Side-chain edits in a nanobody against a putative thiol peroxidase

The target was a putative thiol peroxidase from bacteria.

Target sequence: MTAPTKAPSAQVSSTTTQTDGYSTEPKILSVTPSLDTPVCDLQAHRFNDEAAQLPGDVVVMNVSMDLPFAINRFCLTGNVDHIKVLSDHRDGAFGLAYGVLIKELRLLARAIFVLDKNDVVRYVELVPEATTPPDYDAALGAARKLL

Starting nanobody, numbered sequentially along the chain: QVQLQESGGGLVAAGGSLRLSCAASGNISSIFVVGWYRQAPGKERELVASIFKVGLINYADSVKGRFTISRDNAKNTVYLAMASLKPEDTAVYYCAAAMRSRFAVGRQKPEDYDYWGQGTQVTVSS

Predicted starting complex, target first:
């Protein structure tokens, strides 16, 4: 079986400057509609807690359409400091490239992508209902297989 | 219940082109990935290309650069455009669909797919 097509490049932003150094590490992209909702809040916190237990060479990123200021407030008040929380609000470039933008709402679908060190997608989940959490164990398991 | 119908197979000279179609009907909103597989005589079924609901596309190395997978959501049809055909591309081509909401990409096996078409023969003459 052959490897899938390389993951799209997409620029995202946050009020914290995105640090470099992620191109050589496996990545979990945790995609949420908005951190202001309970399921998205729990998803970000669950990955924040699980990221603390992962080897330091797996990068976990949350991506939503929330404004960078709201993201910063969310991270500070919720002590979210083990994952990167990023915004696609400007152009929706991540949502368009990864096929998760809900255009009429300007929100992202709930999804998880796991990328290997070469940015090739190795696991994908698209959660069909906004109130349903993703399968955290499957996503974390897929990431661990890349180490 | 999803039904898949392949069409577009046939006989073509080496270097030629064909376009296969996979029309889906039934409960198609839940299809997460559509894959094209092929089986040559005496060989195991192998993945040729797949396209995910989120737009992710995967190709076998043997066809990369020559084959293009695409879909038309209005017609519920997935296409496999095959160019620069070689005699070793001769096989029965099958369309398959999987309904699961998650998938380990790069380790796709025939048993991961829930629905299969009946196949269409592609024969490339030298």
């Amino acid at each position: 079986m052959t490897a899938p097509t390389k993951a799209p490049s997409a620029q995202v932003s946050s009020t914290t400057t995105q640090t470099d150094g992620y191109s050589t590490e496996p990545k979990i992209l945790s995609v949420t509609p908005s951190l202001d909702t309970p399921v998205c809040d729990l998803q970000a916190h669950r990955f924040n807690d699980e990221a603390a237990q992962l080897p330091g060479d797996v990068v976990v990123m949350n991506v939503s359409m929330d404004l960078p200021f709201a993201i910063n407030r969310f991270c500070l008040t919720g002590n979210v400091d083990h994952i990167k929380v990023l915004s696609d609000h400007r152009d929706g470039a991540f949502g368009l490239a990864y096929g998760v933008l809900i255009k009429e709402l300007r929100l992202l679908a709930r999804a998880i992508f796991v990328l290997d060190k070469n940015d090739v997608v190795r696991y994908v989940e698209l959660v069909p209902e906004a109130t349903t959490p993703p399968d955290y164990d499957a996503a974390l398991g897929a990431a661990r297989k890349l180490l | 219940q999803v039904q898949l119908q392949e069409s577009g197979g046939g006989l073509v000279a080496a270097g030629g082109s064909l376009r296969l179609s996979c029309a889906a009907s039934g409960n198609i909103s839940s299809i997460f990935v559509v894959g094209w597989y092929r089986q040559a005589p005496g060989k195991e079924r192998e993945l040729v290309a797949s396209i995910f609901k989120v737009g992710l596309i995967n190709y076998a190395d043997s066809v990369k650069g020559r084959f293009t997978i695409s879909r038309d959501n209005a017609k519920n049809t997935v296409y496999l455009a095959m160019a620069s055909l070689k005699p070793e591309d001769t096989a029965v081509y099958y369309c398959a669909a999987a309904m699961r909401s998650r998938f380990a990409v790069g380790r796709q096996k025939p048993e991961d797919y829930d629905y299969w078409g009946q196949g269409t023969q592609v024969t490339v003459s030298s």

All structures and outcomes described here were computed from predicted models of the interface, and none was measured.

The first variant changed the binder's alanine 104 to leucine, in CDR3, and ranked higher than the starting design. Alanine had only grazed the target's Arg122 and Tyr123, whereas leucine packed against Tyr123. The binder's Ser101 also gained a hydrogen bond to the backbone of target Leu126. The longer nonpolar side chain probably covered aromatic surface that a methyl group could hardly reach. This variant became the template, the design on which further edits were made.

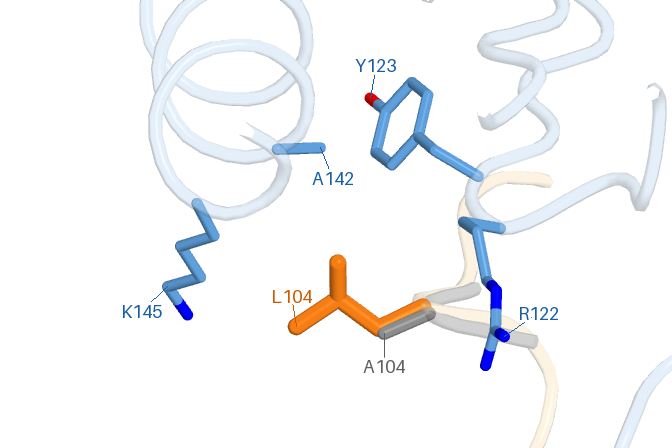
Alanine 104 to leucine, with the old side chain in gray, the new one in orange, and target Arg122, Tyr123, Ala142 and Lys145 in blue. Dashes in these pictures mark polar contacts in a single prediction; only those that persist from model to model count as bonds in the text.

Leucine 56 to methionine in CDR2, together with arginine 102 to serine in CDR3, was computed to be unfavorable. Methionine kept leucine's contacts with target Val121 and Val124. Serine still lay against target Tyr123 and Glu125 but lacked arginine's salt bridge to Asp135. Elsewhere, binder Lys53 gained contact with target Leu126, binder Val54 left target Phe113, and binder Ser101 lost its added hydrogen bond. This pair alone could not show which edit was responsible, and neither was kept.

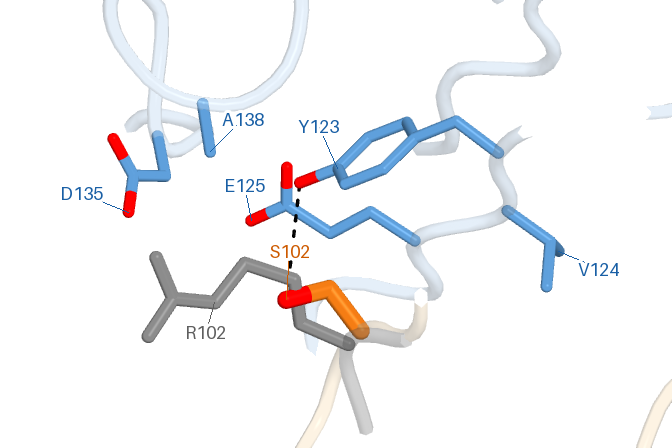
Arginine 102 to serine, beside target Tyr123, Glu125 and Asp135.

A variant combining tyrosine 59 to glutamine in CDR2 with arginine 102 to leucine ranked far lower than the template. The binder's Tyr59 had only brushed target Thr2 and Ala3, while its Arg102 had rested on target Tyr123, Glu125 and Asp135. Leucine may have been poorly suited to two acidic neighbors, but the variant could not be placed reliably on the target, so there were no new contacts to interpret.

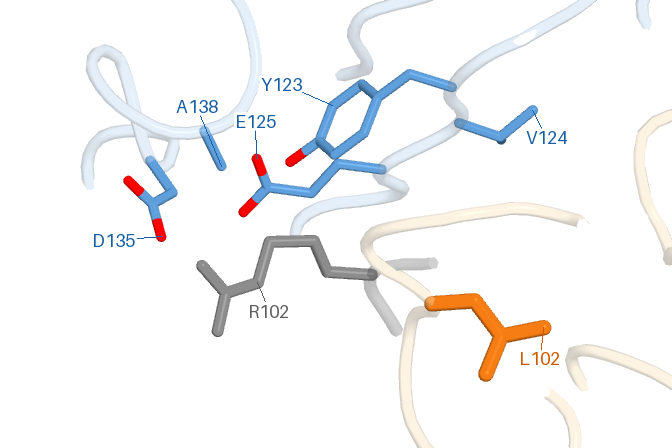
Arginine 102 to leucine, with target Tyr123, Glu125 and Asp135.

With serine 101 to alanine and phenylalanine 103 to methionine, both in CDR3, predicted affinity increased. Both positions kept their backbone hydrogen bonds, 101 to target Leu126 and 103 to target Val124. Serine's additional bond to Leu126 disappeared, as did a contact between binder Val105 and target Val124. Meanwhile, binder Lys53 settled against target Leu126, and binder Arg102 added a salt bridge to target Glu125. The benefit may therefore have been indirect, and it could not be assigned to either edit. Both entered the template.

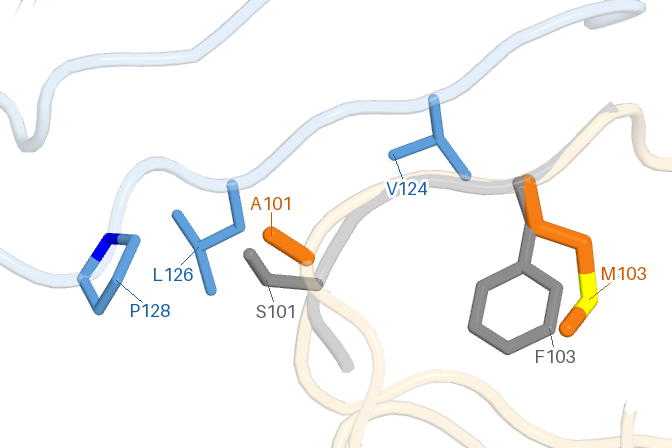
Serine 101 to alanine and phenylalanine 103 to methionine, near target Val124, Leu126 and Pro128.

Alanine 101 to tyrosine with valine 105 to isoleucine, also in CDR3, was predicted to be deleterious. Tyrosine added packing against target Glu125, Leu126 and Pro128, binder Leu56 gained contact with target Phe113 and Val124, and the backbone bonds at both edited positions survived. Isoleucine, however, reached target Val124 while giving up valine's contact with Pro4. That exchange may have mattered, although the two edits were not separated. The added contacts did not earn this variant a place as the template.

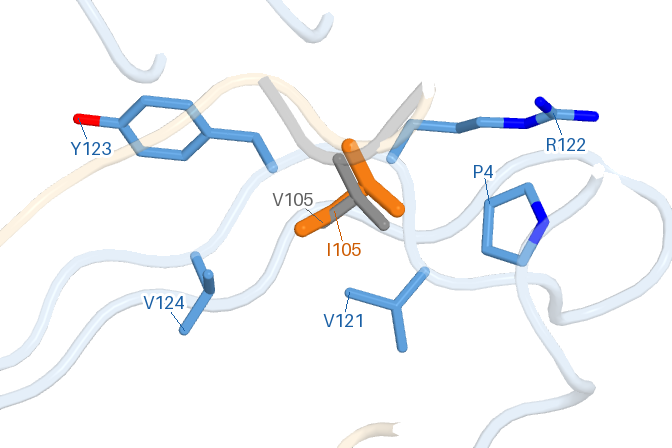
Valine 105 to isoleucine, among target Pro4, Val121, Arg122, Tyr123 and Val124.

Two CDR2 edits, phenylalanine 52 to isoleucine and leucine 56 to isoleucine, gave a variant that ranked lower. Position 52 still touched target Val124 and position 56 still touched target Val121, so the contacts did not explain the result. Isoleucine branches close to the backbone and may have fitted this nonpolar patch less well. The template stood.

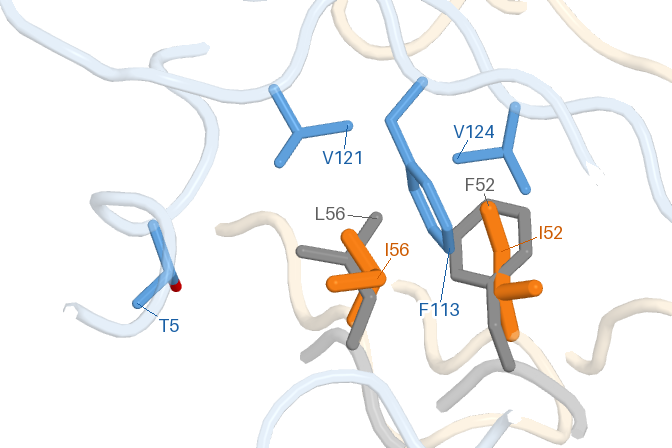
Phenylalanine 52 to isoleucine and leucine 56 to isoleucine, with target Thr5, Phe113, Val121 and Val124.

The single edit of arginine 102 to threonine caused a large decrease in predicted affinity. Arginine had lain against target Tyr123 and formed salt bridges with Glu125 and Asp135, while the threonine variant yielded no dependable model of the complex. Lost charge was one possible cause, but the edit also put a branched side chain next to residues bonding to the target's backbone. The result counted against threonine without establishing that a positive charge was required.

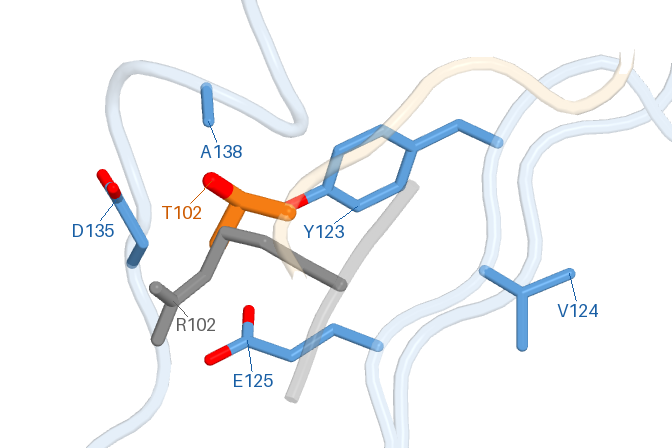
Arginine 102 to threonine, near target Tyr123, Glu125 and Asp135.

Lysine 53 to glutamine and tyrosine 59 to serine, both in CDR2, were together computed to be favorable. Glutamine rested on target Leu126 as lysine had, and serine, like tyrosine, made only glancing contact with target Thr2 and Ala3. The unchanged contacts offered no explanation. Removing a charge beside a nonpolar residue might have helped, as might trimming a bulky ring at the rim of the interface. Both edits were carried into the template.

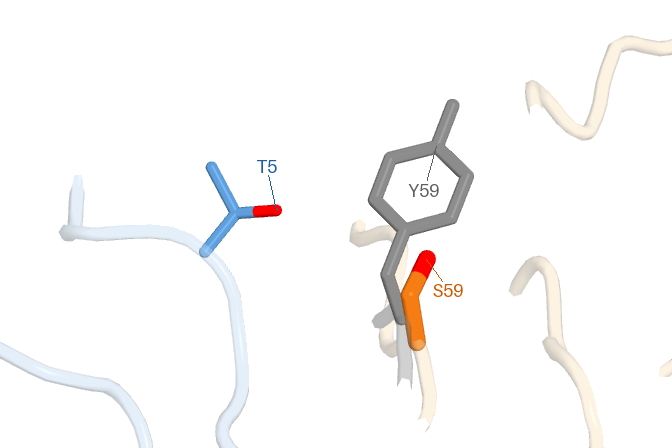
Tyrosine 59 to serine, shown with target Thr5.

Pairing arginine 102 to serine with lysine 109 to proline in CDR3 was predicted to be neutral. Serine gave up both salt bridges but stayed against target Tyr123 and Glu125 and formed a hydrogen bond to Tyr123. Position 109 had no lasting contact with the target before or after. The salt bridges thus seemed dispensable, unless the new bond or the proline had offset their loss. The template was unchanged.

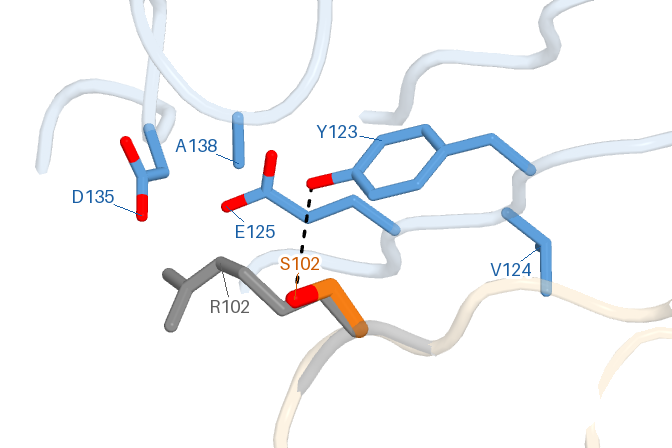
Arginine 102 to serine, with target Tyr123, Glu125 and Asp135.

The variant carrying valine 54 to tryptophan in CDR2 and valine 105 to tyrosine ranked far lower and was set aside. In the template, binder Val54 sat against target Phe113 and Leu126, and binder Val105 nestled among target Pro4, Val121, Arg122 and Tyr123. No trustworthy arrangement emerged for the variant. Crowding was a plausible cause, since large aromatic rings had replaced two small side chains already in contact with the target.

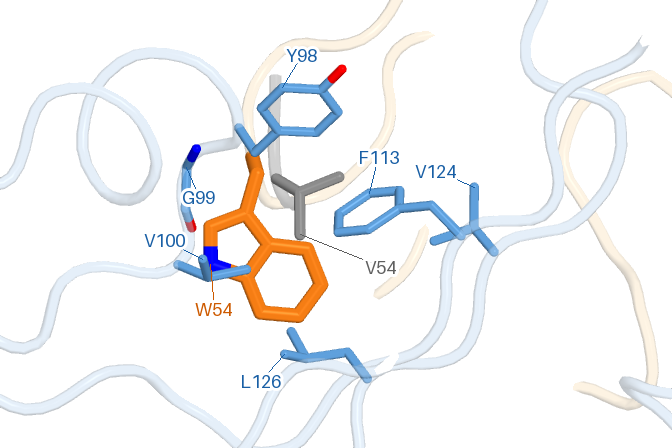
Valine 54 to tryptophan, with the variant laid onto the template's pose, near target Tyr98, Val100, Phe113 and Leu126.

Predicted affinity decreased when phenylalanine 32 to leucine, in CDR1, was combined with arginine 102 to tyrosine. Phenylalanine had packed against target Val124, whereas leucine only skimmed Val124 and Leu126. Tyrosine kept arginine's neighbors and also reached target Ala138, but could form no salt bridges. Looser packing at position 32 was a reasonable explanation, though tyrosine may have contributed. Neither edit was retained.

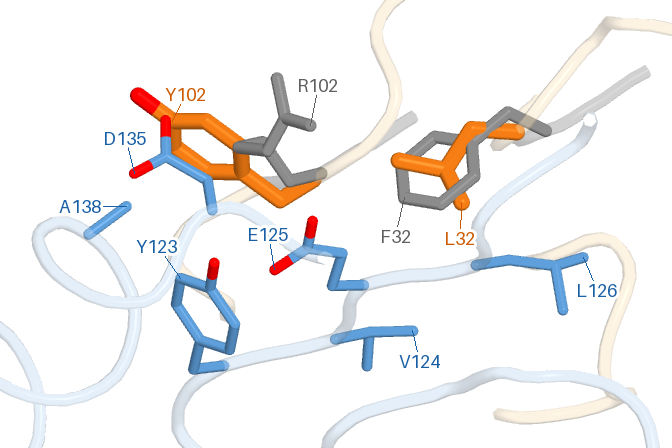
Phenylalanine 32 to leucine and arginine 102 to tyrosine, with target Tyr123, Val124, Glu125, Leu126, Asp135 and Ala138.

Valine 105 to leucine, made alone, was computed to be unfavorable. Leucine preserved the backbone bond to target Arg122 and the packing along that strand, but it lost target Pro4 and picked up Val124, just as isoleucine had. With no second edit to confuse the comparison, this suggested that the site preferred valine's compact shape and its fit against Pro4. Valine stayed in the template.

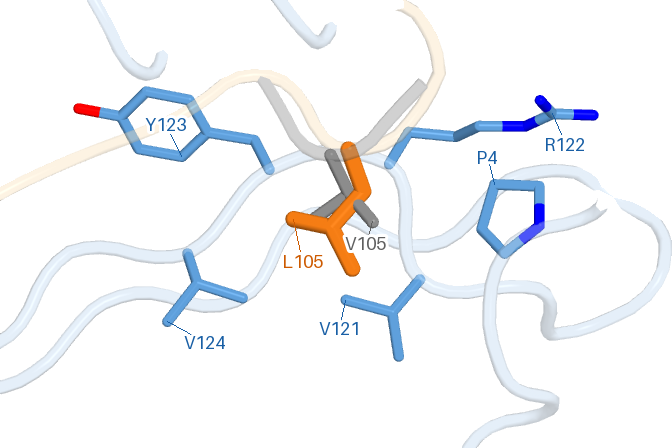
Valine 105 to leucine, among target Pro4, Val121, Arg122, Tyr123 and Val124.

Phenylalanine 32 to leucine together with leucine 104 to methionine was predicted to be strongly deleterious. The binder's Phe32 had contacted target Val124, and its Leu104 had spanned target Tyr123 on the strand and Ala142 on a helix. The variant's position on the target was too uncertain to give contacts. Disturbing two nonpolar supports at once may have explained the size of the loss, but their shares remained unknown.

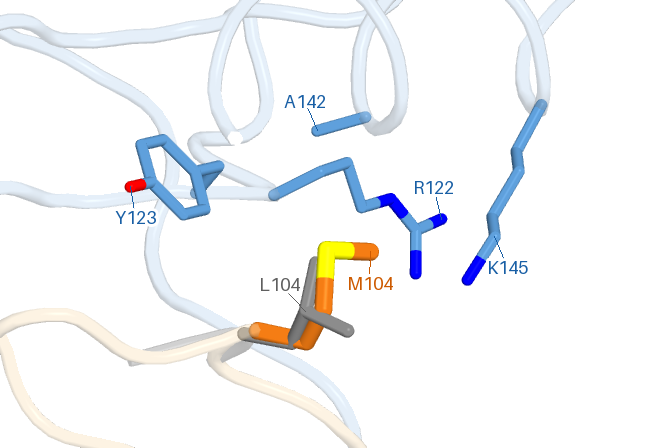
Leucine 104 to methionine, beside target Arg122, Tyr123, Ala142 and Lys145.

Arginine 102 to serine, this time alone, ranked about level with the template and was not adopted. Serine kept contact with target Tyr123 and Glu125, with neither salt bridges nor a hydrogen bond to Tyr123. Those salt bridges apparently contributed little overall, as can happen when charged groups must shed water to pair. Threonine's large penalty therefore more likely reflected its shape. The earlier loss with serine 102 and methionine 56 now pointed toward methionine, although that template had been different.

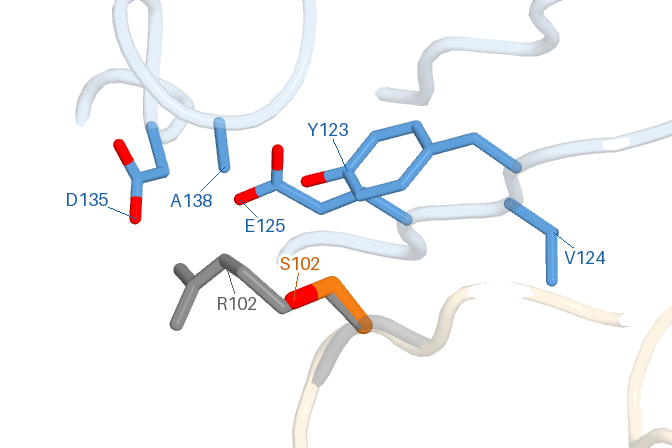
Arginine 102 to serine, near target Tyr123, Glu125, Asp135 and Ala138.

With phenylalanine 32 to tryptophan and glutamine 53 to leucine, predicted affinity decreased sharply. The original side chains had rested on target Val124 and Leu126, respectively, and the variant produced no credible placement. Tryptophan may have been too bulky, or position 53 may have needed a polar tip, but the pair could not distinguish these ideas. Both edits were discarded.

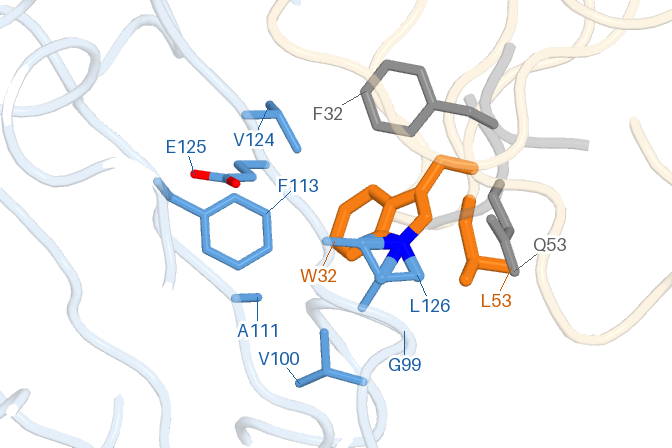
Phenylalanine 32 to tryptophan and glutamine 53 to leucine, with target Val100, Phe113, Val124 and Leu126.

The best design overall carried lysine 53 to glutamine, tyrosine 59 to serine, serine 101 to alanine, phenylalanine 103 to methionine and alanine 104 to leucine. It ranked far higher than the starting nanobody, and its interface was predicted with confidence.

Final sequence: QVQLQESGGGLVAAGGSLRLSCAASGNISSIFVVGWYRQAPGKERELVASIFQVGLINSADSVKGRFTISRDNAKNTVYLAMASLKPEDTAVYYCAAAMRARMLVGRQKPEDYDYWGQGTQVTVSS

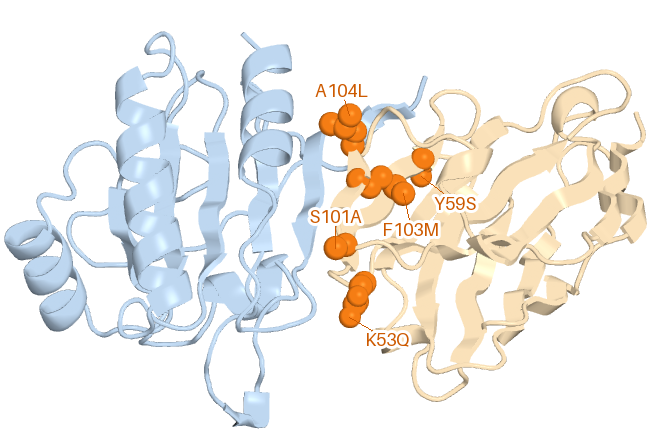
The whole final complex, with the target in pale blue, the binder in pale orange, and side chains that differ from the start as orange spheres.

The predictions favored a binder whose CDR3 ran along the target's strand from Arg122 to Leu126, with backbone hydrogen bonds from binder positions 101, 103 and 105. Alanine at 101 and methionine at 103 were favored as a pair. The clearest side-chain preferences were leucine at 104, long enough to reach target Tyr123 and Ala142, and valine at 105, compact against target Pro4 and Val121.

Around that core, the predictions favored keeping the binder's nonpolar Phe32, Phe52, Val54 and Leu56 by the target's patch of Phe113, Val121, Val124 and Leu126, with uncharged polar residues at binder positions 53 and 59. All of these preferences came from paired edits. Position 102 accepted arginine or serine despite its acidic neighbors. The edits to avoid were threonine at 102 and leucine at 105 and, on the weaker evidence of pairs, other large residues at 105, tryptophan at 54, leucine or tyrosine at 102, and leucine or tryptophan at 32.